Scientist: The target is a TonB C-terminal domain-containing protein from Bacteroidota. Its site is a stretch of beta sheet with neighbouring helices and loops.

Target sequence: MKKLICISIFFILSSISYAQKPVVTDEDVAIELVTKEMDEVFQSEDFLKKKNKKYADIKGKMVVDIGVIQSGKVATFFKVESDVTNIDFINFMSEYILTHKFKFKLQKKQRFKIRYTITF

Starting minibinder, 68 residues: SEEARERFFYDLLEQIRIALTYGKTFIVHEDDKDELLDLILDDIEDEGIREAAKRKLRRLFEEVKEAQ

Computed backbone of the complex, before any changes:
Amino acid sequence: MKKLICISIFFILSSISYAQKPVVTDEDVAIELVTKEMDEVFQSEDFLKKKNKKYADIKGKMVVDIGVIQSGKVATFFKVESDVTNIDFINFMSEYILTHKFKFKLQKKQRFKIRYTITF
Amino acid sequence: SEEARERFFYDLLEQIRIALTYGKTFIVHEDDKDELLDLILDDIEDEGIREAAKRKLRRLFEEVKEAQ
């Protein structure tokens, strides 16, 4: 009982200490973090539920370029390649990327283009 | 780094060119369009030239959107 409560408090305090977004300066670190957060989005319950509801039969891979700007927002989406041509599905996928807010920011006036492969 | 910022700008122009030429999907987030333009054109000191570049890029973004 006490150990579980202590672990929960430690987790909450760790989450609070991350309230301010860290500034990422190294492009290779940014690539790792973008990849991690995008993987989490496309493995999330929300994404999988909606994908399985409307696009259950669509399978494949898509390679995209994600333009990340100073604030940690996604400003641009560019489809490099895709196994599928269904425009409604491509727009569905793009919405998850374009509305994502990263848990980090970049240096003043910094922006990165990051290539990401989605498996669906 | 300044190198990464320059690379981003030229890659953006290439993405626009490919989208207009081959009809590839390219989407600029509407809520961030002005922030993006300010960021990529900040190094242009002349206000007149900077504003003209903004207008041209906005038009290119609209042309890409219309083509999709």

Colleague: The binder meets that site with two helices and a short strand. Every structure and outcome here is computed, not measured.

Scientist: What comes of swapping the binder's aspartate 11 to glutamine and isoleucine 40 to aspartate? Asp11 forms a salt bridge with target Lys113, and Ile40 rests against target Arg111.

Colleague: The modelled interface deteriorates sharply, leaving no reliable placement for the binder. The lost charge pair or a carboxylate in a hydrophobic spot could be responsible.

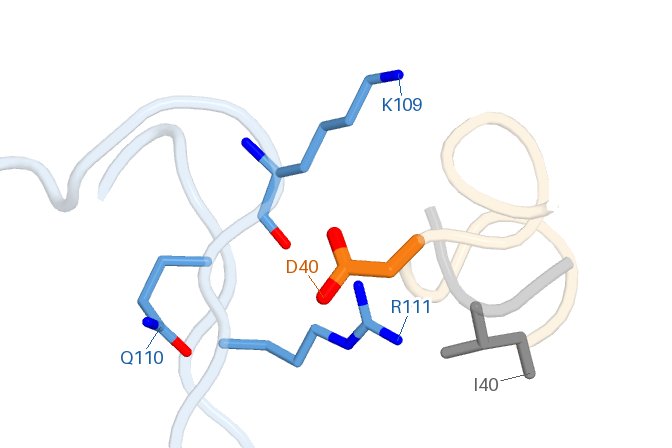
Isoleucine 40 to aspartate, overlaid on the earlier pose, with the old side chain gray, the new one orange, and target Lys109, Gln110 and Arg111 blue. The close-ups each come from a single predicted structure, whose polar contacts are dashed; the text goes by what most predictions agree on, which may be fewer bonds.

Scientist: How about leucine 12 to serine with glutamine 15 to histidine? In the first helix, Leu12 grazes target Thr76 and Gln15 lies against target Phe78.

Colleague: This design is expected to be a much weaker binder. It finds no convincing pose. Serine may destabilize the helix, or histidine may fit Phe78 poorly.

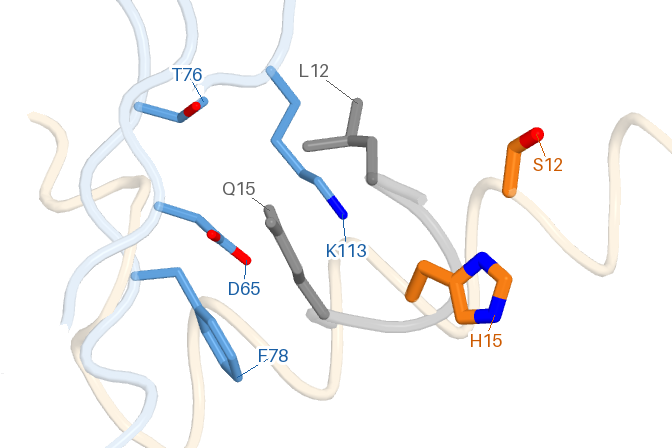
Leucine 12 to serine and glutamine 15 to histidine, overlaid on the earlier pose near target Thr76 and Phe78.

Scientist: And aspartate 11 to glycine with leucine 36 to lysine? Asp11 pairs with target Lys113, while Leu36 covers target Ala75.

Colleague: Much weaker binding is predicted, with no dependable docking. Glycine tends to loosen helices, and lysine brings charge to a nonpolar contact, so either could hurt.

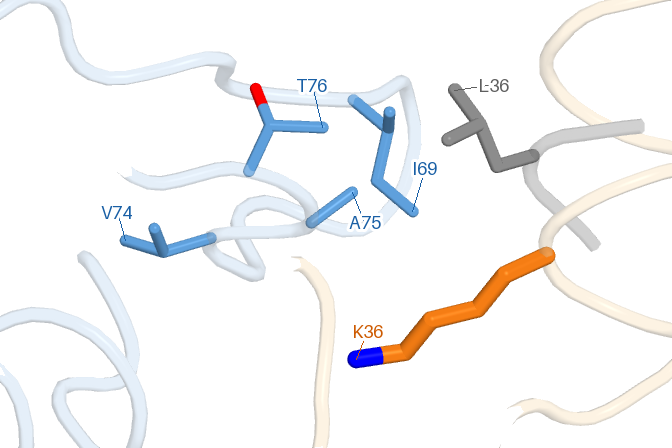
Leucine 36 to lysine, overlaid on the earlier pose near target Ile69 and Ala75.

Scientist: Take phenylalanine 8 to tryptophan alone. Phe8 sits over target Gly67, among Arg111, Phe112 and Lys113.

Colleague: The modelled interface deteriorates badly, and the pose becomes uncertain. The hollow above the target's glycine probably accommodates a phenyl ring but not the larger indole.

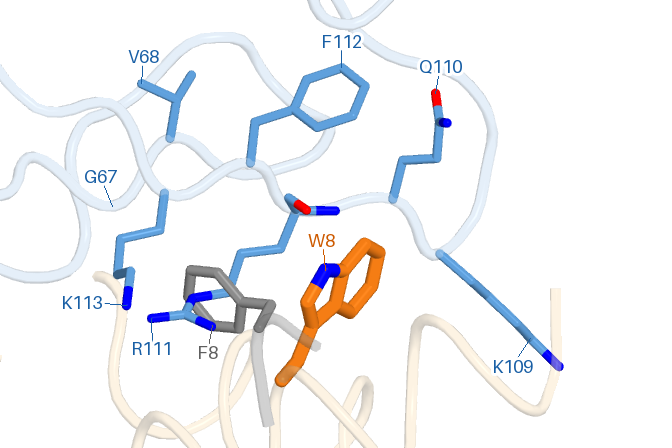
Phenylalanine 8 to tryptophan, with target Gly67, Arg111, Phe112 and Lys113.

Scientist: What about alanine 4 to isoleucine and aspartate 42 to asparagine? Ala4 touches target Phe112, and Asp42 makes a salt bridge with target Lys109.

Colleague: A far weaker binder is expected, without a trustworthy pose. Crowding at Phe112 and loss of the charge pair are both plausible. The starting design remains the incumbent.

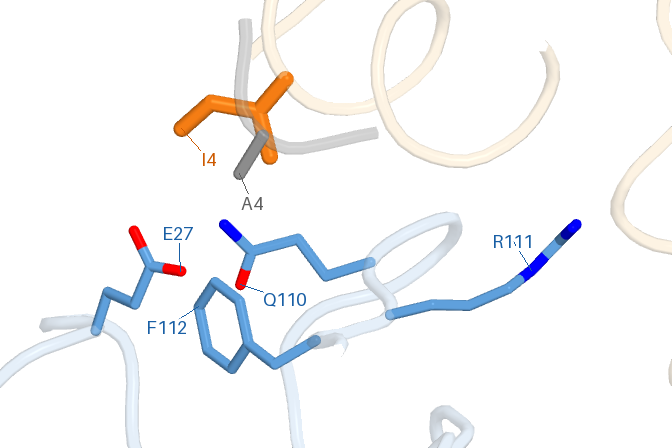
Alanine 4 to isoleucine, with target Glu27 and Phe112.

Scientist: Next is histidine 29 to arginine with leucine 39 to isoleucine. His29 contacts target Ala75 and Leu98, bonding backbone to backbone with Ala75. Leu39 meets target Ile69 and Lys109, and its backbone hydrogen-bonds to Arg111.

Colleague: The modelled interface improves greatly, and this becomes the incumbent. Both residues keep those contacts, and Ile39 adds packing against target Gln70 and Arg111. Binder Glu35 gains a salt bridge to target Lys73, while binder Ser1, Arg5 and Thr25 lose some contact. The branched isoleucine may fit more snugly, but neither swap can take the credit alone.

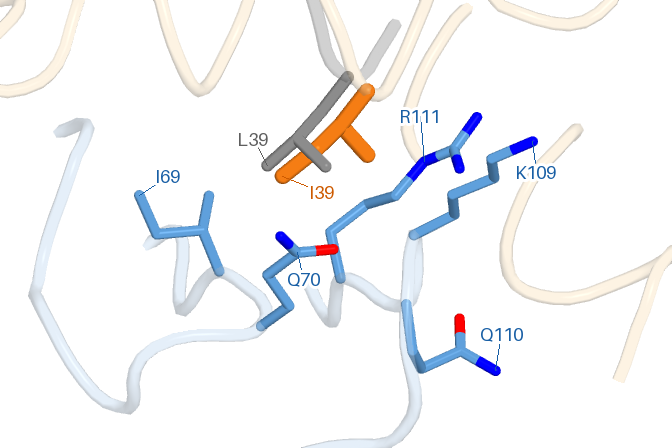
Leucine 39 to isoleucine, with target Ile69, Gln70, Lys109 and Arg111.

Scientist: From there, what of aspartate 32 to asparagine and glutamate 35 to glutamine? Both acids touch target Ile69 and pair with target Lys73. Asp32 also meets target Ala75, and Glu35 hydrogen-bonds to target Ser71.

Colleague: Predicted binding is far weaker, and no clear pose emerges. Neutral amides may suit this patch poorly, though that doesn't establish that either salt bridge is essential.

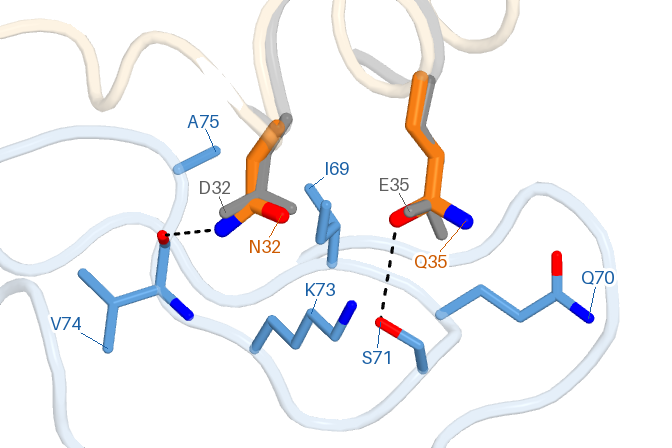
Aspartate 32 to asparagine and glutamate 35 to glutamine, with target Ile69, Ser71 and Lys73.

Scientist: And isoleucine 40 to valine? In the incumbent, Ile40 only brushes target Arg111.

Colleague: The modelled interface is about as good, so the incumbent stays. Valine brushes Arg111 too, suggesting the missing methyl matters little. Binder Thr25 regains packing with target Lys79, and binder Glu35 loses its bond to target Ser71.

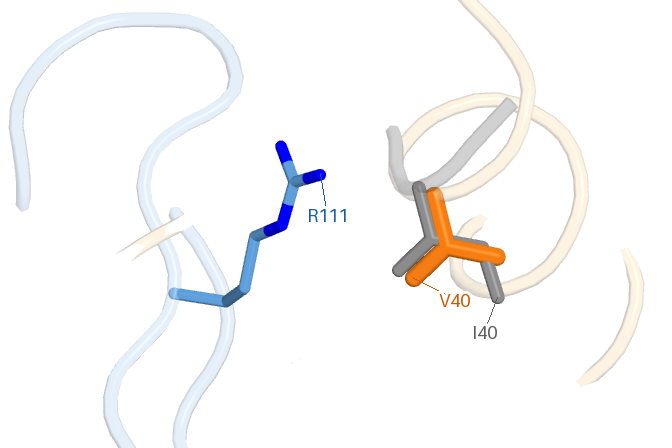
Isoleucine 40 to valine, beside target Arg111.

Scientist: What does valine 28 to tyrosine do? Val28, on the binder's strand, lightly touches target Ala75 and Thr76.

Colleague: It is expected to make a much weaker binder, with no settled placement. Light contact need not mean spare room: the ring may disturb the strand pairing or the binder's own fold.

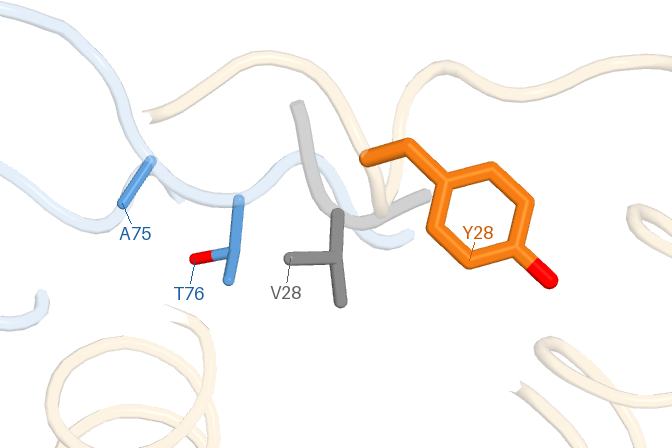
Valine 28 to tyrosine, with target Ala75 and Thr76.

Scientist: Then arginine 29 to proline? Arg29 lies against target Leu98 and Ala75 and shares a backbone hydrogen bond with the latter.

Colleague: The modelled interface deteriorates severely, and the pose is unreliable. Proline lacks an amide hydrogen and restricts the backbone, which likely disrupts that pairing.

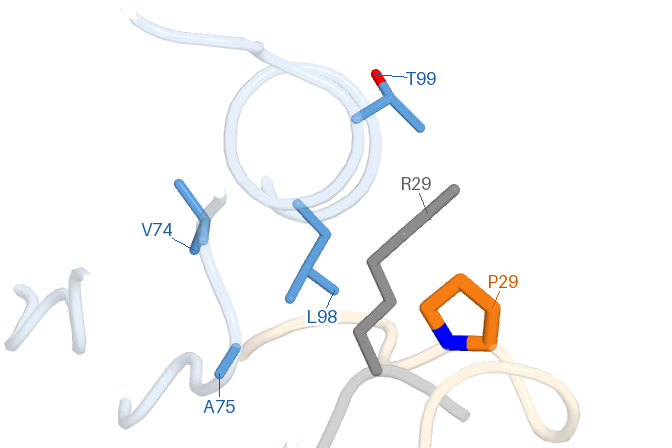
Arginine 29 to proline, overlaid on the earlier pose near target Ala75 and Leu98.

Scientist: Consider glutamate 35 to isoleucine. Glu35 touches Ile69, hydrogen-bonds to Ser71 and pairs with Lys73 on the target.

Colleague: That design is expected to be a far weaker binder. Ile35 merely skims Ile69 and loses both polar interactions. Binder Asp32 and Ile39 also lose packing, although Ser1 and Thr25 regain contacts. Glutamate's reach and polarity probably suit this spot better than a short, branched hydrocarbon.

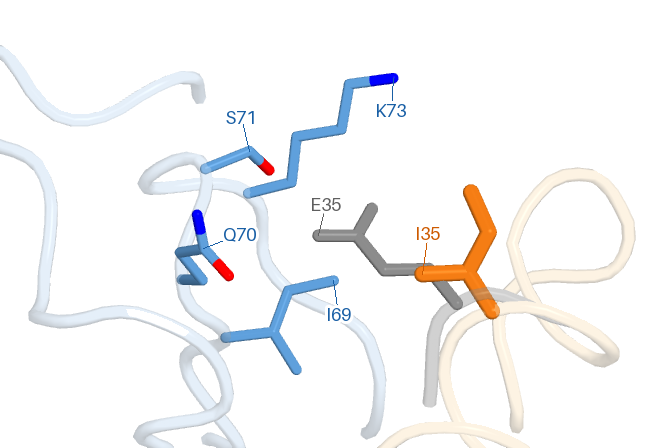
Glutamate 35 to isoleucine, with target Ile69, Ser71 and Lys73.

Scientist: How about threonine 25 to leucine with isoleucine 39 to lysine? Thr25 touches target Phe77 and pairs with the backbone of target Lys79. Ile39 nestles among target Ile69, Gln70, Lys109 and Arg111.

Colleague: Predicted binding weakens greatly, with no credible pose. A lysine beside Lys109 and Arg111 could be repelled, though the leucine may contribute too.

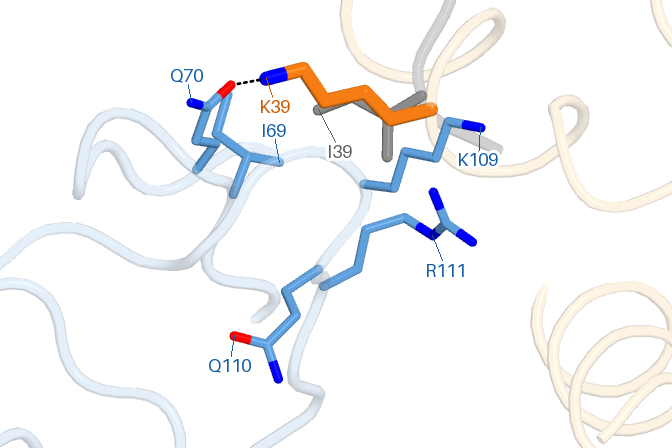
Isoleucine 39 to lysine, with target Ile69, Lys109 and Arg111.

Scientist: What happens with aspartate 32 to leucine? Asp32 contacts target Ile69, Ala75 and Lys73, forming a salt bridge with the lysine.

Colleague: This is expected to be a stronger binder, and it becomes the incumbent. Leu32 rests only against Lys73, and binder Glu35 loses its polar links to target Ser71 and Lys73. The contacts don't explain the gain. Perhaps leucine stabilizes the binder's helix or suits the lysine's hydrocarbon stem.

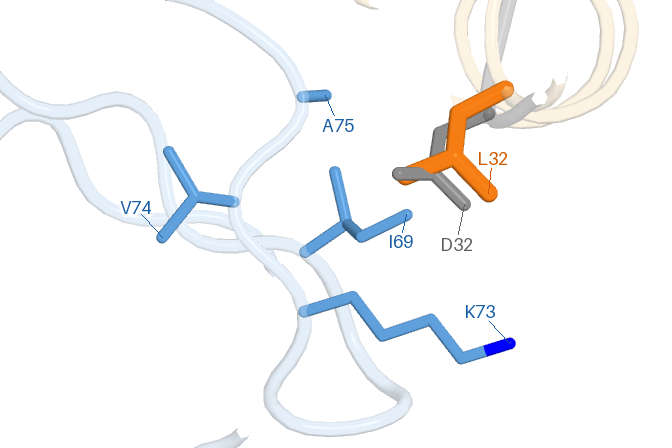
Aspartate 32 to leucine, with target Ile69, Lys73 and Ala75.

Scientist: And isoleucine 27 to lysine with aspartate 42 to glutamate? Ile27 touches target Phe77 and Leu98 and pairs with Phe77's backbone. Asp42 bridges to target Lys109.

Colleague: Expected binding is essentially unchanged, so neither swap is kept. Those contacts persist, and Lys27 adds hydrogen bonds to target Asn91 and Ser94. Binder Ile39 loses contact with target Gln70 and Lys109, possibly offsetting them.

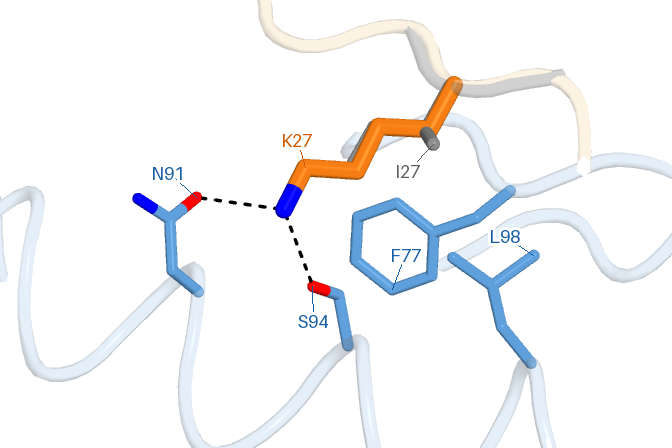
Isoleucine 27 to lysine, with target Phe77, Asn91, Ser94 and Leu98.

Scientist: Suppose isoleucine 27 to lysine comes with threonine 25 to isoleucine instead. Both old residues touch target Phe77 and bond to the target strand's backbone.

Colleague: The modelled interface holds level, and the incumbent stands. Lys27 again reaches target Asn91 and Ser94, while Ile25 adds packing with target Lys79, Ile87 and Ile90. The backbone bonds survive and may matter more than these extras.

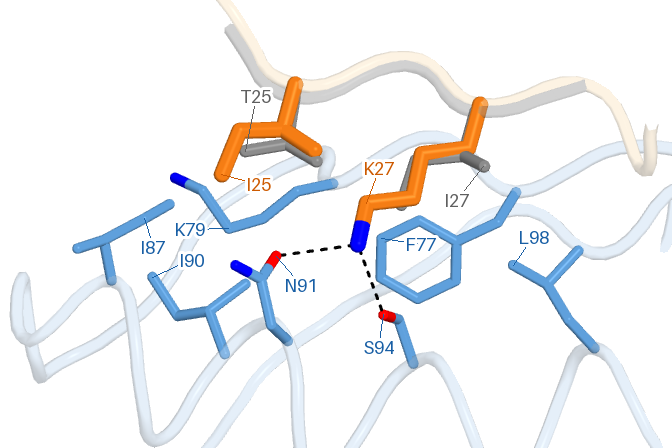
Threonine 25 to isoleucine and isoleucine 27 to lysine, with target Phe77, Ile90, Asn91 and Ser94.

Scientist: What about serine 1 to aspartate and lysine 24 to glycine? Ser1 grazes target Gln110. Lys24 leans on target Phe78 and hydrogen-bonds to the backbone of target Val80.

Colleague: Predicted binding stays about the same, and the swaps aren't carried forward. Asp1 still grazes Gln110, binder Arg5 loses contact with it, and Gly24 makes no lasting target contact. The lysine's interactions appear dispensable.

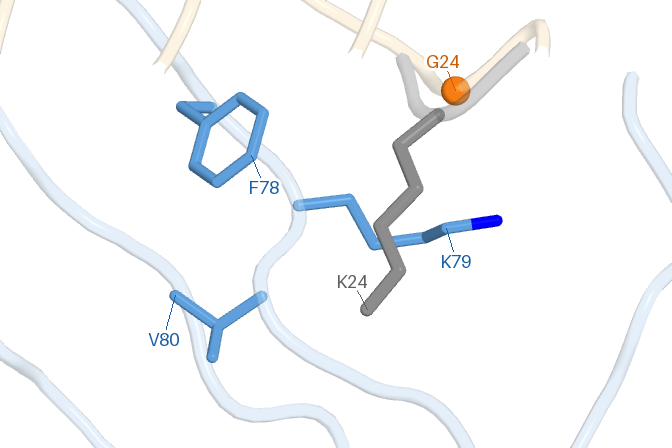
Lysine 24 to glycine, with target Phe78, Lys79 and Val80.

Scientist: Which design is best overall?

Colleague: The one carrying histidine 29 to arginine, aspartate 32 to leucine and leucine 39 to isoleucine. It is expected to be a much stronger binder than the start, and its interface is confidently modelled.

Final sequence: SEEARERFFYDLLEQIRIALTYGKTFIVREDLKDELLDIILDDIEDEGIREAAKRKLRRLFEEVKEAQ

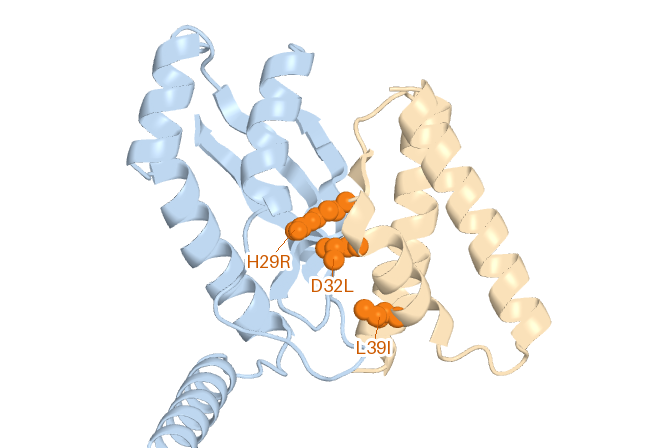
The final complex, with the target pale blue, the binder pale orange and the changed side chains as orange spheres.

Scientist: So what does this target want from a binder?

Colleague: The predictions favor backbone pairing from binder positions 25, 27 and 29 to target Lys79, Phe77 and Ala75, with some freedom in those side chains. They favor phenylalanine at 8 over target Gly67, leucine at 32 against target Lys73, glutamate at 35 beside target Ile69, and isoleucine at 39 together with arginine at 29. The best design also keeps acids at 11 and 42 facing target lysines, and nonpolar residues at 36 and 40, though that support comes largely from paired swaps.

They disfavor bulkier side chains at 8 and 28, proline at 29, isoleucine at 35, amides at 32 and 35 together, and probably positive charge at 39.